# Substitutions in a minibinder directed at a YdhG-like domain

The starting design is an 89-residue minibinder that lays the face of its β-sheet against a YdhG-like domain-containing protein from Micrococcales.

Target sequence: MTSTVDLYLDNLPDPWSRHTAEAVIIMIRESGALGEFIKWGSPYFSVNGRAVVKIHAAHDWIDVFFYRGSELRDPNELLGSEGKSSMRRVQIFRDQSVPDGVQDLIHQAIVHAERSGHSRDHE

Starting design: MLKKIIKEFLKKQKNGEDAEWSVTYETENGVEFIFHVQLSGKYVDFYMYNDKTEDLKVFSYEVKNEAELRKAIEEFAAEVERAVKEEEQ

Backbone model:
């Protein structure tokens, strides 16, 4: 089944970027049934209309943005330093594979989005 | 602030060093943004995150000299201004 995210992957010119982004997307798809979109040129994944994960392919790294990253258990310290915002990211640099623990972060993020049931009654 | 960022990034790029700059900004009506700039080699990436709407925009540029870096930062600054104005009405 071809989606806009699948087309994004096919159009990534760099083999490392394509394979690494694909590995992350497979982890996302295996973790739940998320809405998949392209926003601002990059894959965006949601549950119940809530942003969960976004992927960005830079030249020398892949970003995996976790919109509620500050709320996730991160024993491998993949998400970097804290800020006031809830958003955090994992950077996967060229010459690396996807770090151990990314799949667990993805699972947590999806469960968090589903459990919160959080939606504004109207916004 | 732009001149300082440009000067520091050009120095880092000339030395073959990566550079990163980030700031959290709060609008008059309390909306938080993250503005982020990251240099690697001849590439600079920007992202802007609106914590209220959860809108995340990412921009990537290949920059070979000071003029191209200035242009990239000016384009990002224009997007920042637009996004902040939208939140402040």
């Amino acid at each position: 089944m071809t989606s806009t995210v699948d087309l994004y992957l096919d159009n990534l010119p760099d083999p490392w970027s394509r394979h690494t982004a694909e590995a992350v997307i497979i982890m996302i798809r295996e973790s739940g049934a998320l809405g998949e979109f392209i926003k601002w040129g990059s894959p965006y994944f949601s549950v119940n209309g809530r942003a969960v994960v976004k992927i960005h392919a830079a030249h020398d790294w892949i970003d995996v943005f976790f919109y509620r990253g500050s709320e996730l258990r991160d024993p491998n310290e993949l998400l970097g330093s804290e800020g006031k915002s809830s958003m955090r990211r994992v950077q996967i640099f060229r010459d690396q594979s996807v770090p151990d623990g990314v799949q667990d972060l993805i699972h947590q993020a999806i469960v968090h989005a589903e459990r919160s049931g959080h939606s504004r009654d109207h916004e | 602030m732009l001149k300082k960022i440009i000067k520091e990034f050009l120095k880092k790029q000339k030395n073959g060093e990566d550079a990163e700059w980030s700031v959290t900004y709060e609008t008059e009506n309390g909306v938080e943004f993250i503005f982020h700039v990251q240099l690697s080699g001849k590439y600079v990436d920007f992202y802007m995150y609106n914590d209220k709407t959860e809108d995340l925009k990412v921009f990537s540029y290949e920059v070979k000299n000071e003029a191209e870096l200035r242009k990239a930062i000016e384009e990002f600054a224009a997007e920042v201004e637009r996004a902040v104005k939208e939140e402040e009405q």

The binder's second strand runs past the target's K84, S85, R89, Q91 and W61. Its third strand meets target residues H56, H59, W61, F65, Y67 and M87, and its fourth reaches the target's W40, K54, H56, F65, Y67 and R68.

Every structure and outcome here comes from computational prediction, and none from an assay. Each variant is compared with the parent sequence, the best design up to that point. Substitutions always refer to the binder.

## H36D, S40R and E54M

Binder H36 hydrogen-bonds to target R89, binder S40 bonds to target D60 and rests on W61, and binder E54 lies against target Y67 while pairing with R68. Replacing all three is predicted to be severely damaging. The variant has no reliable binding pose, so the loss cannot be traced to a particular substitution.

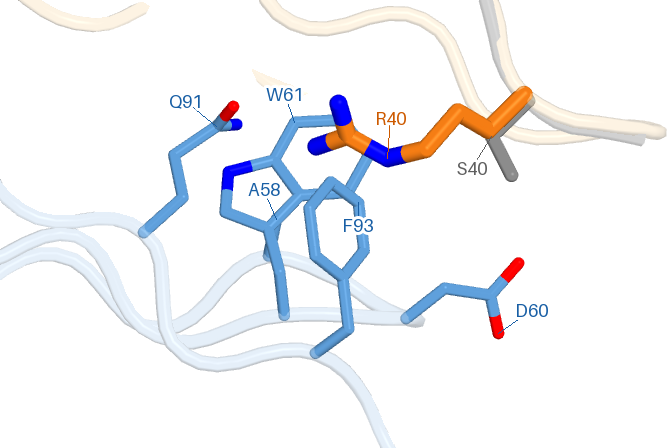
S40R, laid onto the parent's pose near target D60, W61 and F93, with the old side chain gray, the new one orange and target residues blue. Here and below, any dashes link polar atoms that lie close in one sampled model; the discussion ignores those that don't recur across predictions.

## E54F and V58Y

This variant alters binder E54, the partner of target Y67 and R68, and binder V58, which touches target H56. The pair is computed to be strongly unfavorable, and no dependable complex emerges. Two added aromatic rings on one strand may be too bulky, though there are no contacts to confirm this.

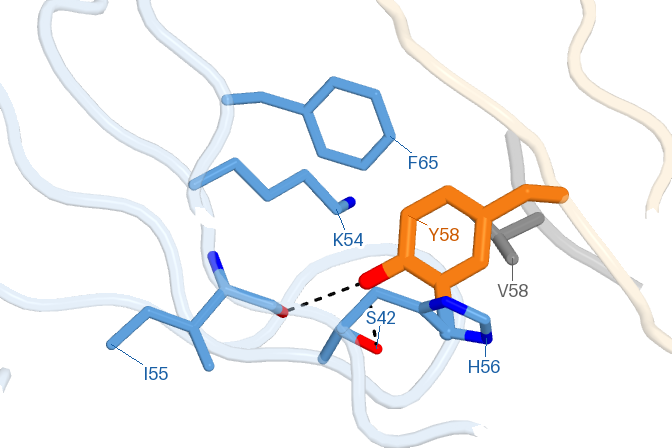
V58Y beside target K54, H56 and F65.

## D45S

Binder D45, on the third strand, hydrogen-bonds to target H56 and sits against W61. Serine here is predicted to be highly advantageous, and the variant becomes the parent sequence.

S45 keeps the W61 contact but gives up the hydrogen bond. Nearby, binder Y43 gains contact with target D60 and binder S60 with target A58, while binder S40 loses its bond to target D60. The aspartate probably costs more than its bond repays: a carboxylate is expensive to strip of water, and this one lies near the target's acidic D63. A small neutral side chain avoids both problems.

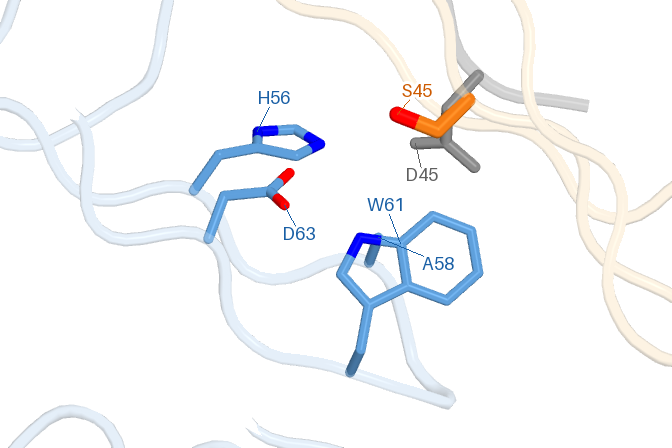
D45S among target H56, A58, W61 and D63.

## A19N, I34F and N65S

Binder I34 touches target S85, whereas binder A19 and N65 have no stable contact with the target. Together these substitutions are computed to be markedly unfavorable.

F34 still touches only S85, and the other two positions remain out of contact. Binder D51 loses its hydrogen bond to target S85, and binder S60 leaves target A58. These modest changes do not readily explain so large a decline.

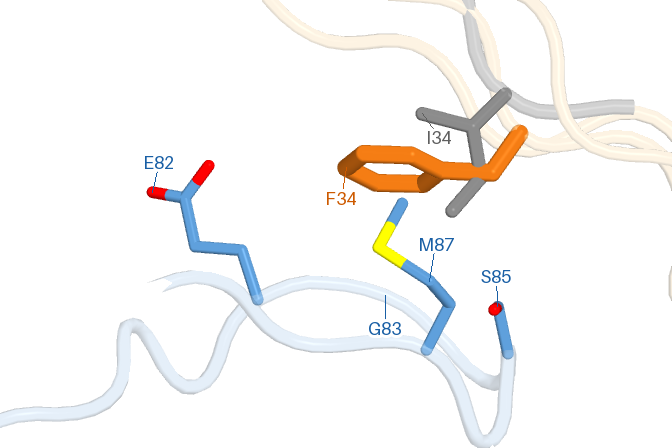
I34F near target E82, S85 and M87.

## I34F, Y47T and Y49F

In the parent sequence, binder I34 meets target S85, binder Y47 covers target F65, M87 and R89, and binder Y49 lies on target Y67 and M87. The combination is computed to be favorable, and all three substitutions are carried forward.

F34 now spreads over target E82, S85 and M87. T47 retains target F65 and hydrogen-bonds to R89, while F49 keeps the tyrosine's partners. Binder D51 gains bonds to target S86, and target R89 trades its polar links with binder E20 and Q38 for packing with binder H36. Shrinking position 47 may free room around M87 for the F34 ring, which would account for its broader reach than in the preceding variant. No substitution can be credited individually.

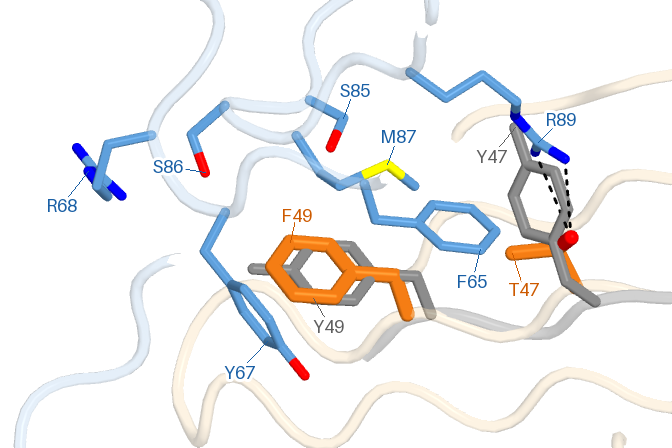
Y47T and Y49F facing target F65, Y67, M87 and R89.

## E32R, Y43L and E54N

Binder E32 only grazes target K84. Binder Y43 bonds to target H59 and lies along H59 and D60, and binder E54 forms a salt bridge with target R68. Changing the three is predicted to be damaging.

R32 contacts K84, and N54 touches Y67 and keeps a neutral hydrogen bond to R68. L43 reaches W61 but leaves H59 and D60, and binder S60 no longer packs against target H56 and A58. A looser hold on this target loop is a plausible cause.

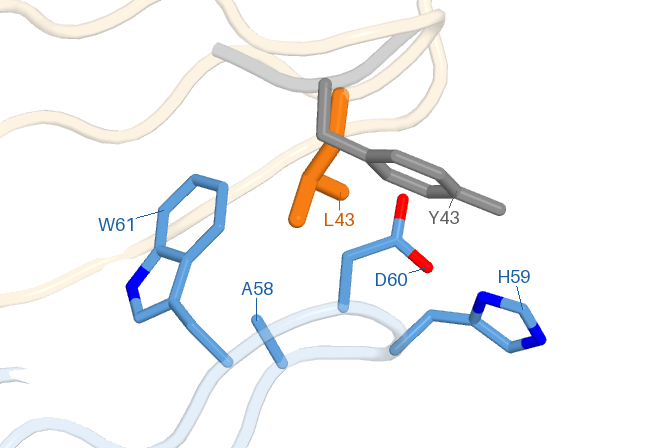
Y43L next to target A58, H59, D60 and W61.

## S40D, Y43E and E54K

These substitutions replace binder S40 at target W61, binder Y43 at target H59 and D60, and binder E54 at target R68. The result is computed to be strongly unfavorable.

Binder D40 sits close to target D60 and binder K54 close to target R68, in each case bringing like charges together. Repulsion probably outweighs the new hydrogen bonds from binder E43 to the backbone of target H59 and from binder K54 to target S86. Binder S60 again loses its packing.

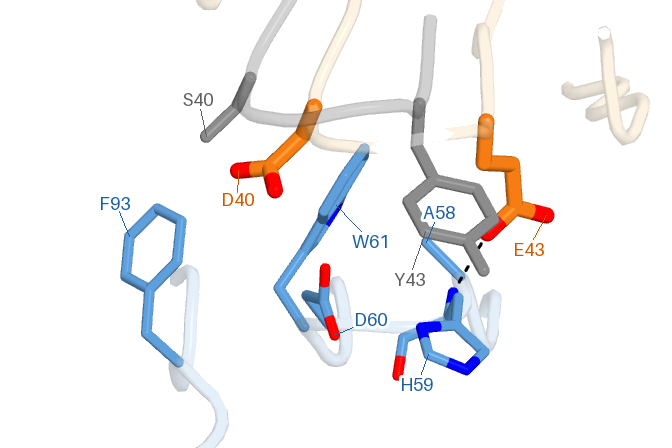
Y43E and S40D around target H59, D60 and W61.

## Y43F, F49A and D55A

Binder Y43 engages target H59 and D60, binder F49 covers target Y67 and M87, and binder D55 hydrogen-bonds to target W40. Trimming them is predicted to be severely damaging, leaving no trustworthy pose. The variant removes hydrogen-bonding groups at both ends of the interface and a ring from the middle, and any of these losses could be responsible.

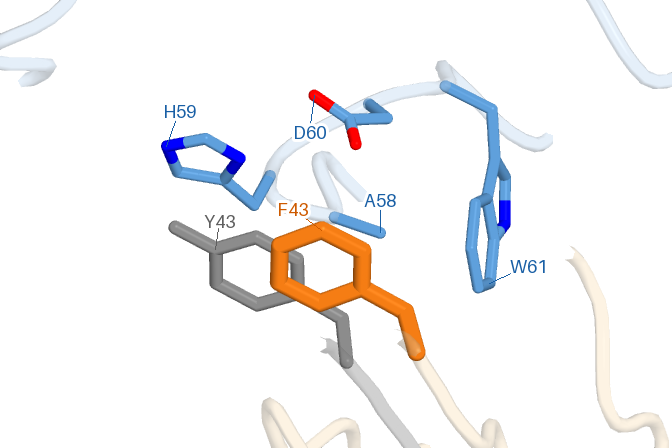
Y43F with target H59, D60 and W61.

## D51E and K57R

Binder D51, in the loop after the third strand, bonds to the side chain and backbone of target S86. Binder K57 rests on target W40. This charge-preserving pair is predicted to be advantageous and enters the parent sequence.

E51 keeps the S86 bonds and also packs against and hydrogen-bonds to target S85, while R57 stays on W40. The longer glutamate may span the two serines more easily, and arginine's flat guanidinium group suits a tryptophan ring. Their separate contributions are unknown.

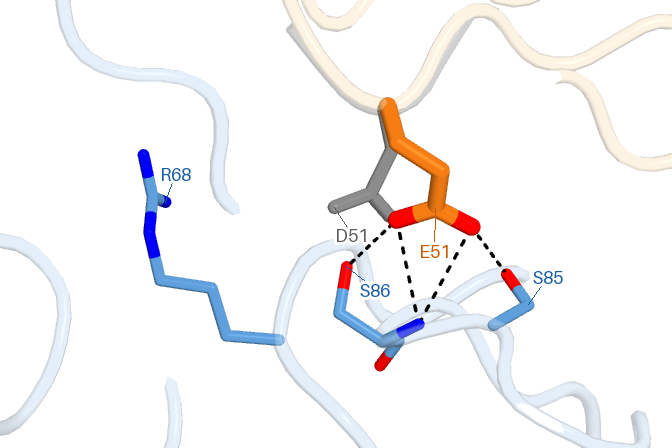
D51E near target R68, S85 and S86.

## E54M

Binder E54 makes a salt bridge with target R68. On its own, methionine here is predicted to be tolerated, with essentially no change, and the parent sequence is kept. M54 lies against target Y67 and R68, so packing apparently compensates for the lost charge pair. This also suggests that E54M alone does not explain the outcome of the first variant.

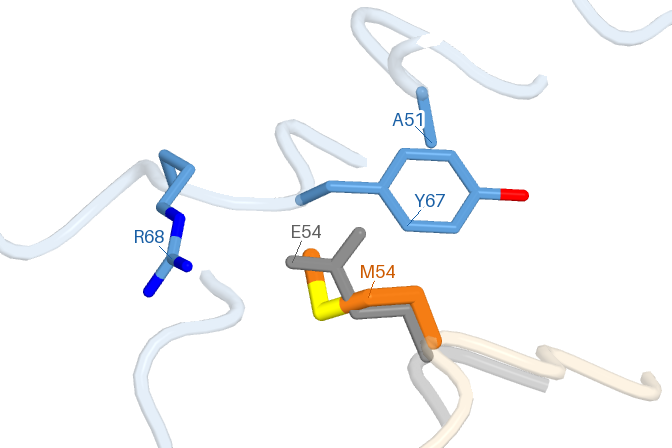
E54M beside target Y67 and R68.

## L56V

Binder L56 nestles among target K54, F65 and Y67. Shortening it to valine is computed to be strongly unfavorable.

V56 has the same neighbors, but binder D55 loses its bond to target W40, and binder E51 leaves target S85 and pairs with R68. The shorter, β-branched side chain probably fills this hydrophobic site less well and disturbs the contacts on either side. An unchanged set of partners need not mean an equally good fit.

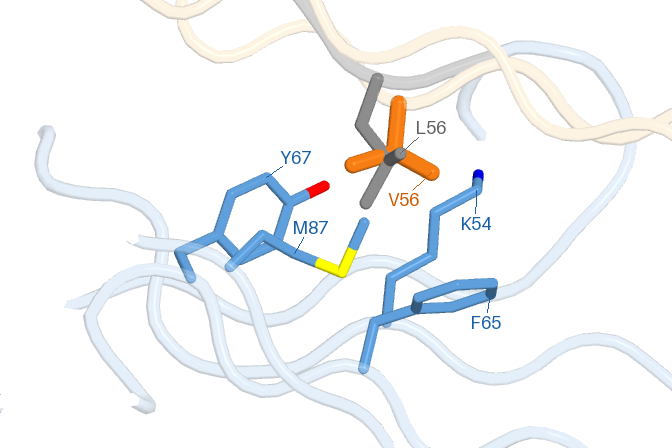
L56V among target K54, F65, Y67 and M87.

## Y43E and D55L

Binder Y43 now lies along target H59, D60 and W61 and bonds to H59, while binder D55 bonds to target W40. The model places no convincing complex for this pair, which is predicted to be severely damaging. Glutamate near the acidic target D60 and a leucine unable to accept a hydrogen bond are both plausible liabilities.

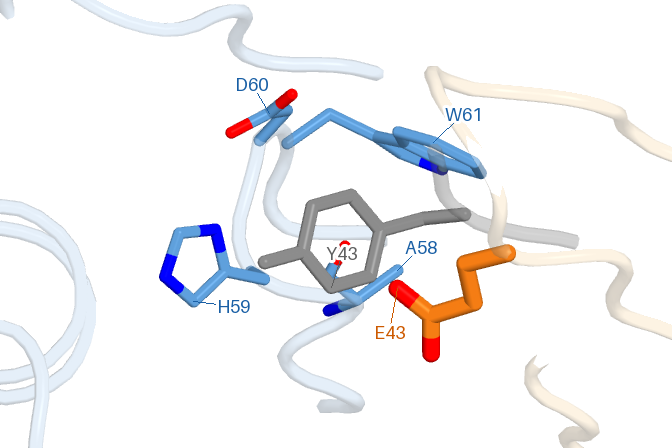
Y43E, laid onto the parent's pose near target H59, D60 and W61.

## T24E, F34N and E51L

Binder T24 makes only glancing contact with target K84. Binder F34 covers target E82, S85 and M87, and binder E51 bonds to target S85 and S86. The triple substitution is computed to be unfavorable.

E24 packs against K84 and bonds to its backbone, but N34 has no lasting contact and L51 merely touches S85. The gain at the rim seems too small to replace the lost ring packing and serine bonds.

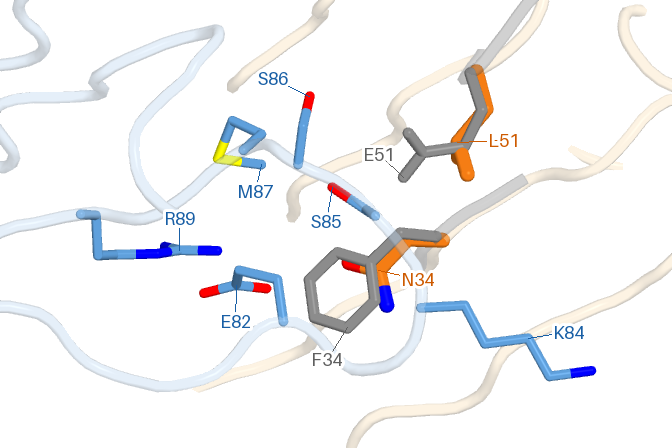
E51L and F34N along target E82, S85, S86 and M87.

## E51N and R57I

Binder E51 holds target S85 and S86, and binder R57 lies on target W40. Exchanging both is predicted to be damaging.

N51 bonds to S86 alone, as aspartate did before. I57 still touches target W40, but binder D55 and F59 lose their contacts with it, and binder S60 stops packing on target H56. Despite some new packing by binder L56 and V58, the fourth strand appears less well seated.

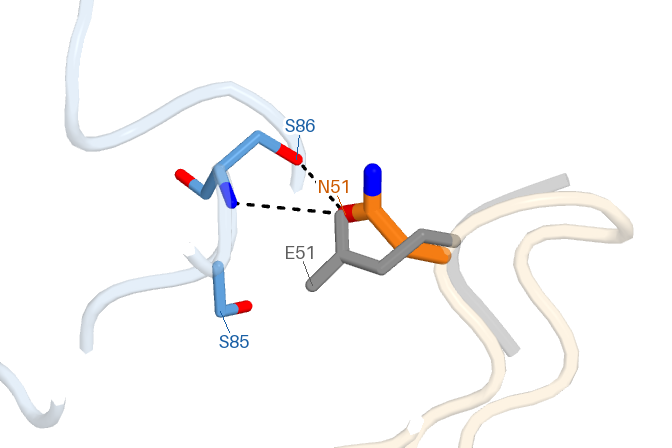
E51N with target S85 and S86.

## K7E, F34L and S60D

Binder K7, in a helix, has no regular target contact. Binder F34 spans target E82, S85 and M87, and binder S60 bonds to target H56 while touching H56 and A58. This variant is computed to be unfavorable.

L34 reaches only S85, binder D60 keeps the H56 bond without the packing, and binder F59 leaves target W40. Reduced surface contact is the likely cost.

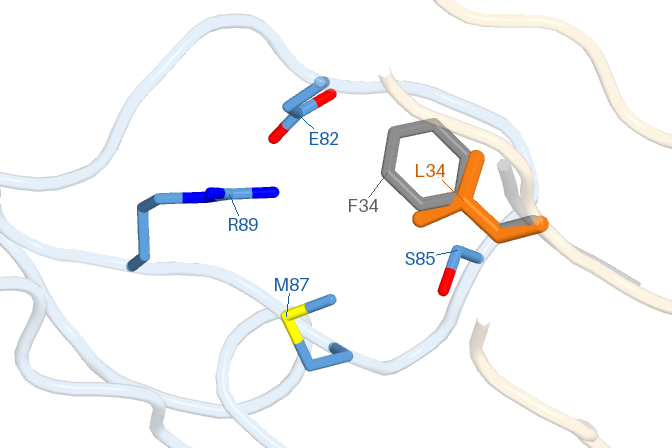
F34L near target E82, S85 and M87.

## R57E and V58H

Binder R57 rests on target W40, and binder V58 on target H56 and F65. The two substitutions are predicted to be highly damaging.

E57 remains on W40, and H58 keeps the valine's partners while adding hydrogen bonds to target H56 and D63. However, binder Q38 and S40 leave target W61, and binder Y43 loses its bond to target H59. The larger histidine may wedge the surfaces apart, although the charge reversal could also contribute.

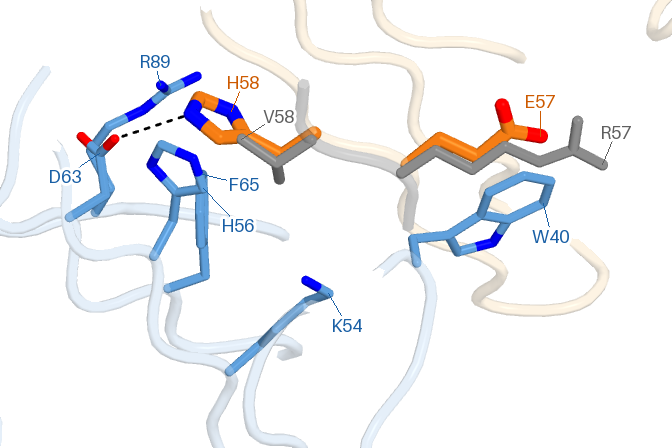
V58H and R57E facing target W40, H56, D63 and F65.

## S40I and L56M

Binder S40 touches target W61, and binder L56 sits among target K54, F65 and Y67. The pair is computed to be neutral and is not retained.

I40 extends to target F93, binder Q38 loses W61, and M56 keeps the leucine's partners. Unlike valine, methionine is probably long enough to fill the site, though offsetting effects of the two substitutions cannot be excluded.

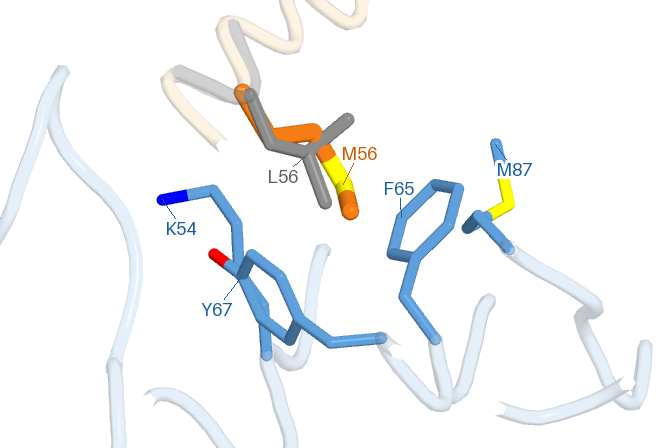
L56M among target K54, F65, Y67 and M87.

## E54D

Binder E54 pairs with target R68. The shorter aspartate is predicted to be tolerated, with no clear gain or loss, so the parent sequence stands. D54 keeps the salt bridge and touches target Y67. As with methionine, this suggests some latitude at the position.

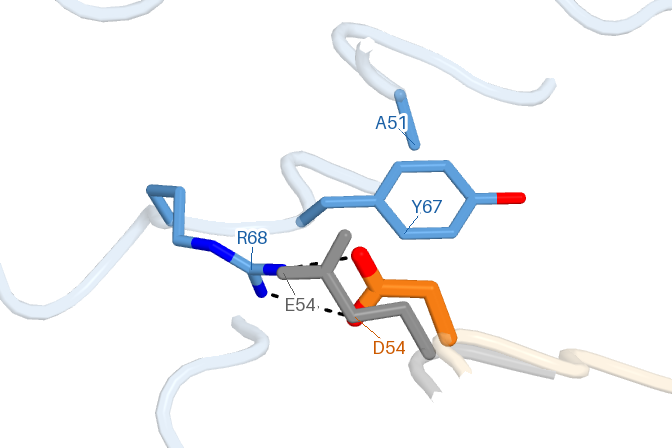
E54D beside target Y67 and R68.

## E51S and R57N

The residues replaced are binder E51, bonded to target S85 and S86, and binder R57, against target W40. Their substitution is computed to be unfavorable.

S51 makes no persistent contact, presumably because it is too short. N57 touches target W40, but binder D55 and F59 let go of it, and binder S60 loses its packing on target H56. The same losses accompany E51N with R57I, suggesting that long side chains at one or both positions help seat the fourth strand.

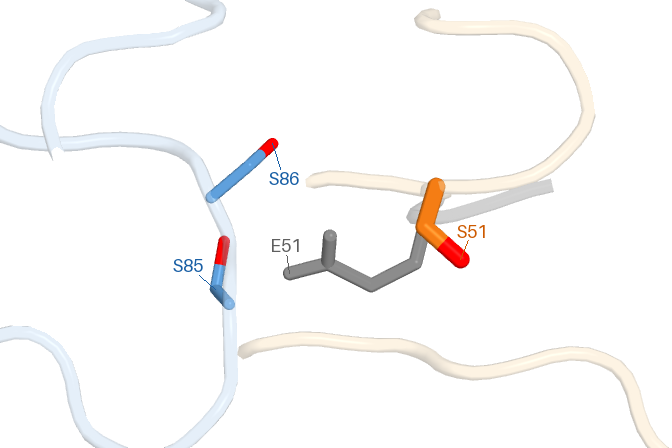
E51S with target S85 and S86.

## The final design

The best design overall carries I34F, D45S, Y47T, Y49F, D51E and K57R. Its interface is modelled with confidence, and its predicted binding is far better than that of the starting design.

Final design: MLKKIIKEFLKKQKNGEDAEWSVTYETENGVEFFFHVQLSGKYVSFTMFNEKTEDLRVFSYEVKNEAELRKAIEEFAAEVERAVKEEEQ

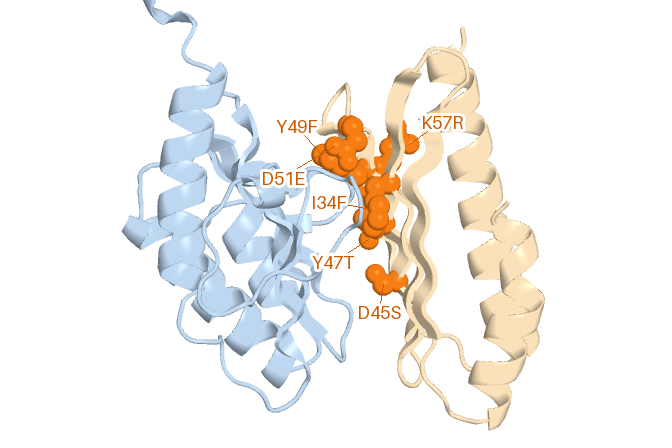
The final complex, with the target pale blue, the binder pale orange and side chains that differ from the start as orange spheres.

## What the predictions favor

At the center, the predictions favor hydrophobic cover for target F65, Y67 and M87. Binder position 56 takes leucine, or apparently methionine, and the preferred arrangement nearby combines phenylalanines at 34 and 49 with a small threonine at 47 that bonds to target R89. Facing target H56 and W61, neutral serine is strongly preferred to aspartate at binder position 45.

Around the edges, the evidence comes from combined substitutions. It favors binder Y43 on target H59, D60 and W61, binder E51 on target S85 and S86, binder D55 and R57 at target W40, and compact side chains at binder positions 58 and 60 near target H56. Binder position 54 accepts glutamate, aspartate or methionine beside target R68.

The predictions argue against valine at binder position 56. Less directly, they argue against rings at 58, charged residues at 40, like charges beside target D60 or R68, and giving up close packing merely to add a hydrogen bond.